# Editing a nanobody against the ribonuclease VapC

A tryptophan, set in a strand among helices and loops, offers a broad aromatic face on the archaeal ribonuclease VapC. Our starting binder, a 119-residue nanobody, lays its CDR3 loop across this residue and a neighbouring stretch of hydrophobic and charged side chains. Every structure and binding outcome here comes from computation, not experiment.

Target sequence: MTVIDTNVLVYAVLRDSEFNEGARRLLASLERWVVPSIVLYELYWFFREEGYGGEEINAVISSILRSPRTKVVGDGGKYTKRALELTKNPKRFNDMVILATAQDFGRLATYDKKLRRDAERLGIDLLP

Starting nanobody: QVQLQESGGGLVQAGGSLRLSCAASGSESGPPIMGWYRQAPGKLRELVAAIASDGTTNYADSVKGRFTISRDNAKNTVYLQMNSLKAEDTAVYYCNALDKEWDLAILYWGQGTQVTVSS

Residues are numbered sequentially along each chain, not by an antibody scheme. Each design is built on and compared with the current lead, the best design so far.

## 1. D103F

Binder D103, in CDR3, rests against target W33 and S67, hydrogen-bonds to S67 and forms a salt bridge with R69. With D103F, the model predicts impaired binding. The phenylalanine lies against target P68 and R69, but that packing probably cannot repay the lost polar bonds.

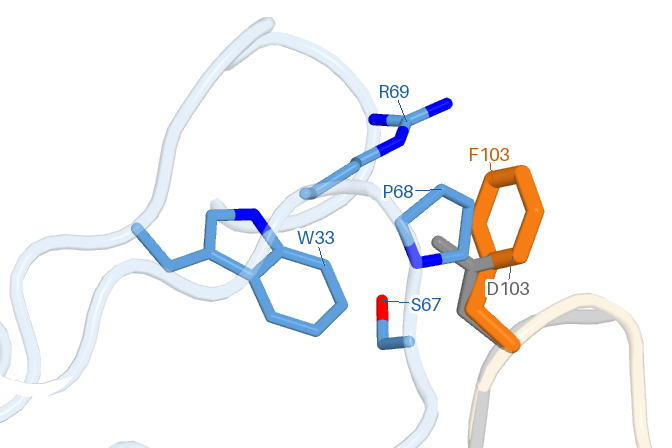
D103F near target W33, S67, P68 and R69, with the old side chain in gray, the new one in orange and target residues in blue. Each close-up shows one of several predicted models, with close polar atoms joined by dashes; some don't hold up in repeat predictions, and the text doesn't count them.

## 2. D103R

D103R replaces the same aspartate, the partner of target S67 and R69, with a positive residue. Introducing it sharply lowers predicted affinity. The arginine sits against target R69, so an attraction has likely become a repulsion.

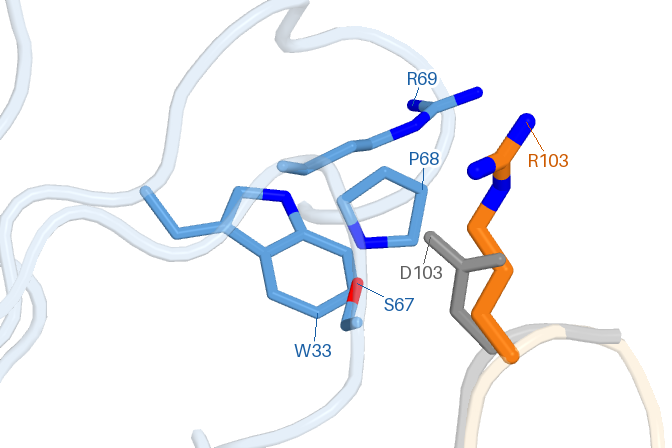
D103R with target W33, S67, P68 and R69.

## 3. A97F, D103F, A105N and Y108Q

Binder A97 grazes target E56, and D103 pairs with R69. A105 touches target V60 and bonds through its backbone to S63, while Y108 leans on R15. This variant is expected to bind far less tightly than the current lead. The model cannot place it reliably. D103F was unfavorable alone, but the shares of the other edits are unknown.

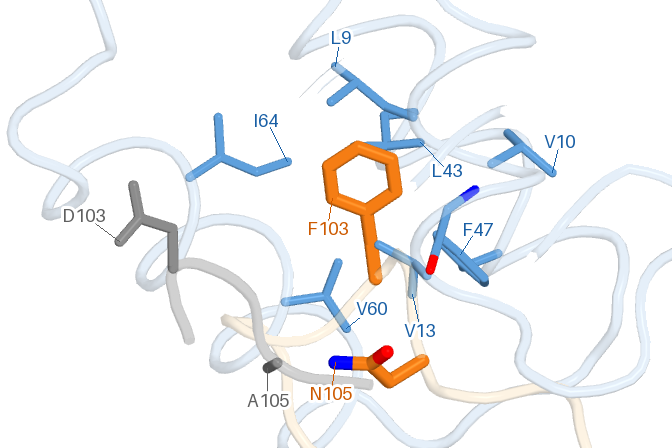
D103F and A105N overlaid on the earlier design's pose, with target residues including V13, F47, V60 and I64.

## 4. Y108F

Y108F removes the hydroxyl from the binder ring that lies against target R15. The computed result is weaker binding. The phenylalanine still meets R15, and binder E101 even gains a salt bridge to that arginine, so the contacts do not explain the decline.

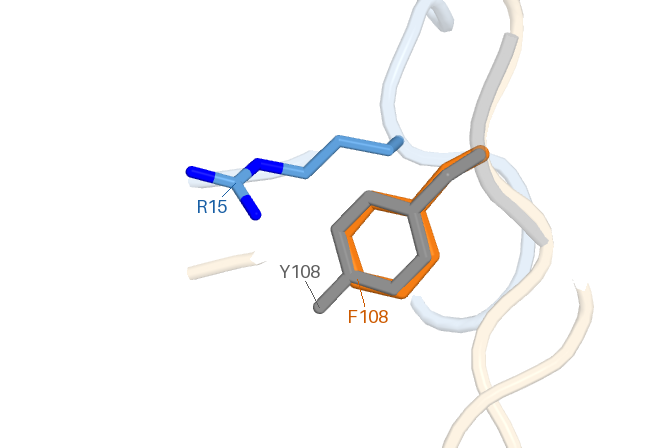
Y108F beside target R15.

## 5. I33T, E101D, L107G and Y108H

Binder I33, in CDR1, touches target E55 and E56, E101 forms a salt bridge with R24, and Y108 meets R15. Binder L107 makes backbone-to-backbone hydrogen bonds with target V13 and R15, and nestles among V13, L14, F47, Y52, E56 and V60.

Together, these edits greatly reduce predicted affinity, and no dependable binding arrangement emerges. Glycine would leave the hollow around position 107 empty, a plausible cause that this design does not isolate.

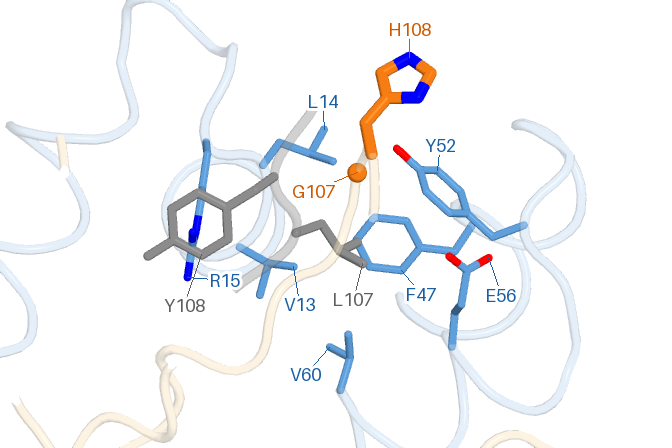
L107G and Y108H with target V13, L14, R15, F47, Y52, E56 and V60.

## 6. L107P

L107P changes only the leucine that fills this hollow and pairs with the target backbone. The variant is modelled to bind much less tightly, and its position on the target is uncertain. Proline lacks an amide hydrogen and restricts the chain, so it probably disrupts the backbone pairing while filling less space.

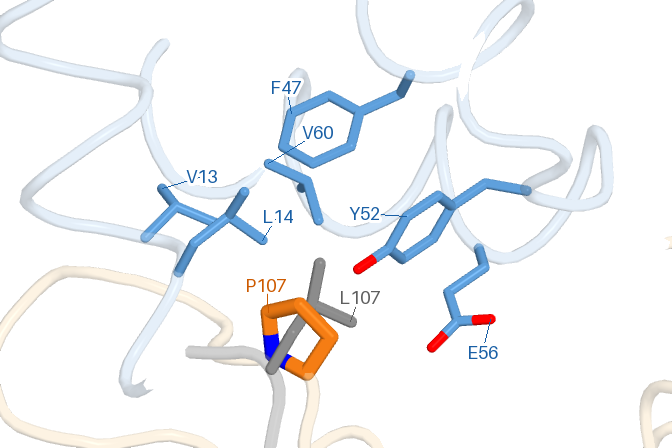
L107P among target V13, L14, F47, Y52, E56 and V60.

## 7. L104R

Binder L104 sits against target W33 and I64. For L104R, the model reports severely impaired binding, with no trustworthy placement. A charged side chain is presumably a poor match for these hydrophobic neighbours.

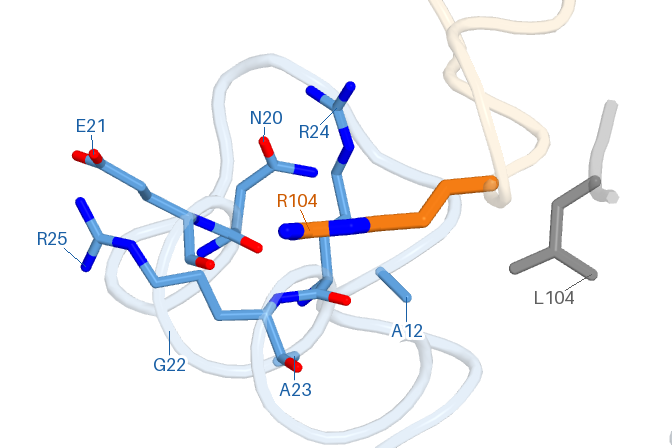
L104R superimposed on the earlier design's pose, with target residues including A12, N20, R24 and R25.

## 8. I33V, W102Y, D103S and Y108S

Binder I33 contacts target E55 and E56, and W102 spreads over L27, A28, W33 and R69. Binder D103 bonds to target S67 and R69, and Y108 rests on R15. Making all these edits lowers predicted affinity steeply, and the complex is too uncertain to read. Every side chain shrinks, so the losses may accumulate, but none can be singled out.

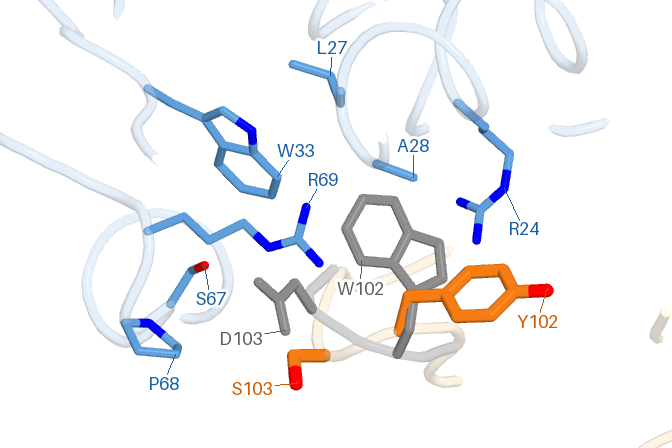
W102Y and D103S with target R24, L27, A28, W33, S67, P68 and R69.

## 9. D103N

D103N keeps the shape of the aspartate that bonds to target S67 and R69 but removes its charge. The variant is expected to bind less tightly than the current lead. The asparagine only brushes target S63, S67 and P68. Alongside D103F and D103R, this suggests that the negative charge matters in this arrangement of the loop.

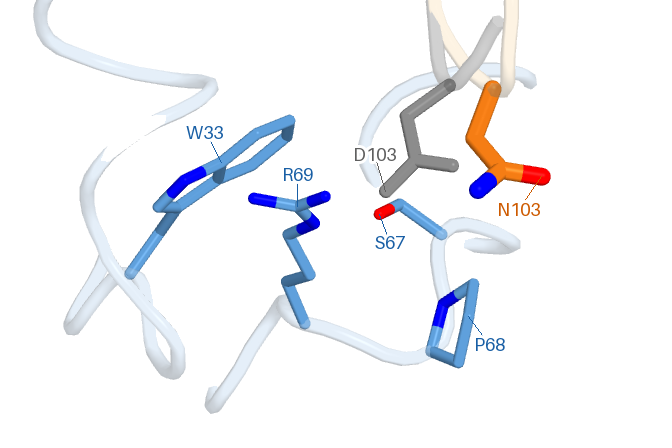
D103N with target W33, S67, P68 and R69.

## 10. A52L

Binder A52, in CDR2, has no lasting contact with the target. With A52L, the model predicts improved binding. The longer side chain reaches target E55, probably adding buried surface along the glutamate's nonpolar stem. This design becomes the current lead, and A52L carries forward.

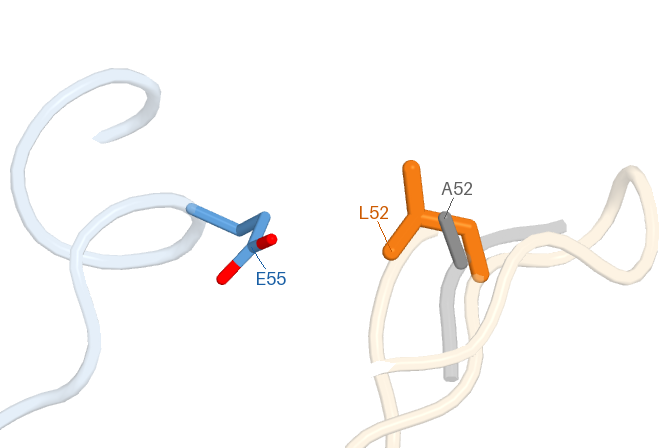
A52L beside target E55.

## 11. I106N

Binder I106 lies against target V13 and R15. Introducing I106N markedly lowers predicted affinity, and the model finds no convincing way to seat the binder. A polar amide likely substitutes poorly for a hydrocarbon against the valine and the arginine's stem.

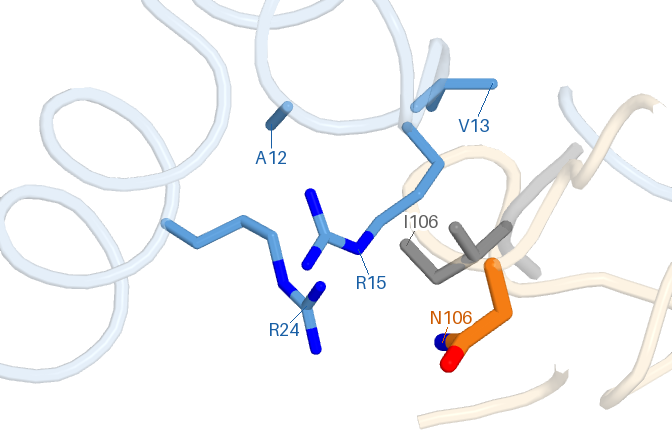
I106N overlaid on the earlier design's pose, with target A12, V13, R15 and R24.

## 12. L107I

L107I swaps the leucine among target V13, L14, F47, Y52, E56 and V60 for its isomer. The variant is modelled to bind more tightly than the current lead.

Isoleucine keeps the backbone bonds to target V13 and R15 and the packing on V13, L14, Y52 and V60, though not on F47 or E56. Binder N96 gains a hydrogen bond to target E56. That bond may help, as may isoleucine's preference for an extended backbone. The current lead now carries A52L and L107I.

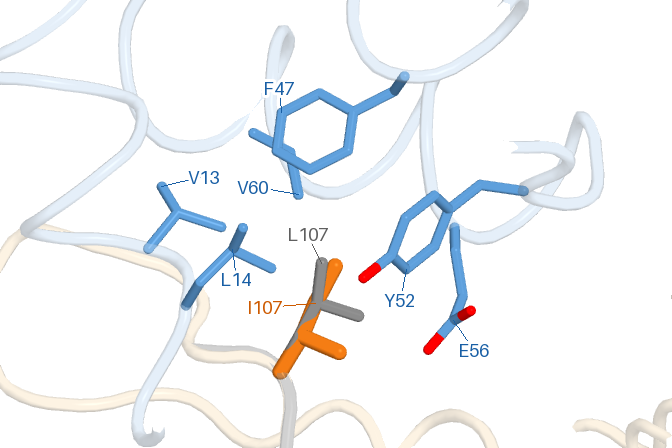
L107I among target V13, L14, F47, Y52, E56 and V60.

## 13. N58V

In the current lead, binder N58 of CDR2 touches target E55 and hydrogen-bonds to it. The model reports essentially unaltered binding for N58V. Valine keeps the touch without the bond, which suggests that the bond is worth little. The lead stays as it is.

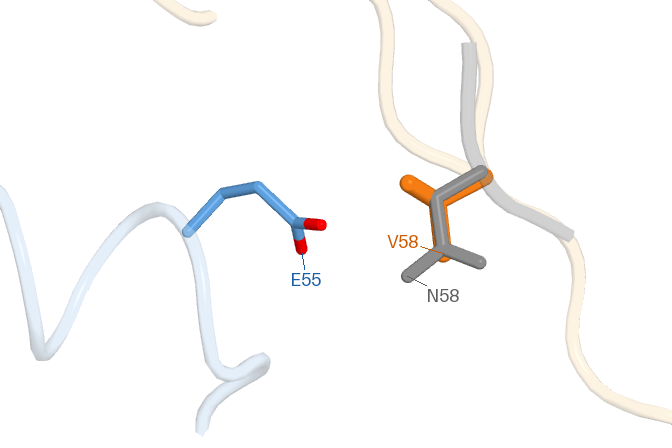
N58V beside target E55.

## 14. T56K

Binder T56, also in CDR2, makes no persistent target contact. Introducing T56K leaves predicted affinity about the same. The lysine forms a salt bridge with target E55, but the cost of shedding water and ordering a flexible side chain may cancel the gain. The edit is not adopted here.

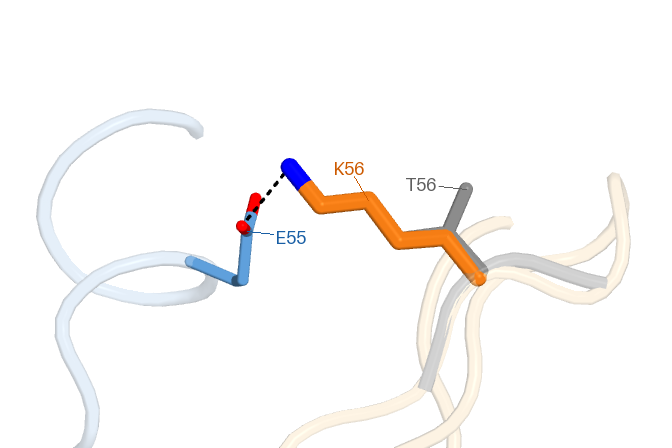
T56K beside target E55.

## 15. A97L, E101L, D103L and A105G

Binder A97 skims target E56, E101 and D103 form salt bridges with R24 and R69, and the backbone of A105 bonds to S63. This variant is expected to bind far less tightly than the current lead, and its placement is unreliable. Removing both acids and loosening the loop with glycine could each contribute, but their effects cannot be separated.

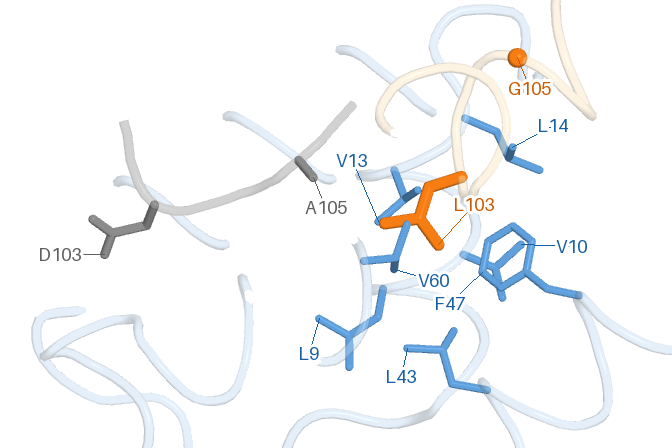
D103L and A105G superimposed on the earlier design's pose, with target residues including V13, L14, F47 and V60.

## 16. T56K, N58V, K100L and W102R

Binder T56 and K100 have no stable target partner, N58 bonds to target E55, and W102 covers L27, A28, W33 and R69. For the combination, the model predicts improved binding, and all four edits join the current lead.

Binder K56 forms a salt bridge with target E55, V58 just reaches E55, and L100 grazes S63. R102 holds no consistent contact. Elsewhere, binder I106 gains packing on target R24 and I107 on E56, while I33 leaves E56 and D103 leaves S67.

These shifts suggest that CDR3 settles differently. T56K and N58V were each neutral alone, so the gain may come from the CDR3 edits or from the combination, but no single edit can be credited.

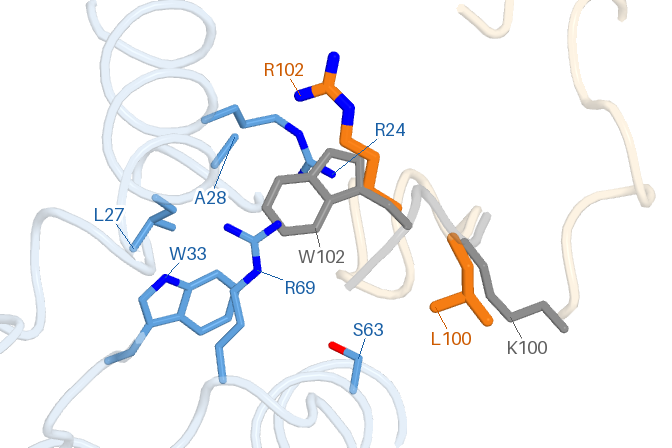
W102R and K100L with target R24, L27, A28, W33, S63 and R69.

## The resulting nanobody

The best design overall carries A52L, T56K, N58V, K100L, W102R and L107I. It is predicted to bind far better than the starting nanobody, and its interface is modelled with confidence.

Final sequence: QVQLQESGGGLVQAGGSLRLSCAASGSESGPPIMGWYRQAPGKLRELVAAILSDGKTVYADSVKGRFTISRDNAKNTVYLQMNSLKAEDTAVYYCNALDLERDLAIIYWGQGTQVTVSS

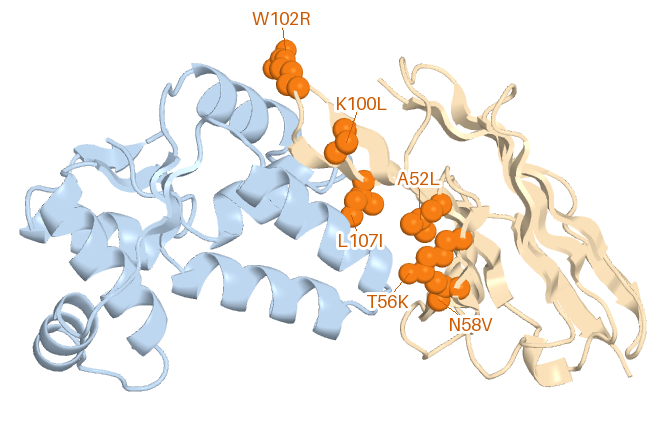
The whole final complex, with the target in pale blue, the binder in pale orange and side chains that differ from the start as orange spheres.

## What this target wants from a binder

The predictions favor a hydrophobic CDR3 segment with its backbone free to make hydrogen bonds. At binder position 107 they prefer isoleucine, packed on target V13, L14 and Y52 and paired with the backbone of V13 and R15. They also favor nonpolar L104 against target W33, nonpolar I106 against R15 and R24, and tyrosine over phenylalanine at 108. In the final model, the backbones of binder E101, L104 and A105 all bond to target R24.

Around the target's acidic E55 and E56, the models favor leucine at binder position 52 and accept lysine at 56 and valine at 58. Binder Y37 and N96 hydrogen-bond to target E56, while W109 holds Y52. These last three positions were never varied, so their roles rest on modelled contacts alone.

Aspartate is the safest choice at binder position 103, although it was tested while facing target R69 and has no firm contact in the final model. The large side chain of binder W102 proves replaceable, at least alongside other edits. The predictions argue against arginine at 103 or 104, asparagine at 106 and proline at 107, and against rewriting several CDR3 contact residues at once.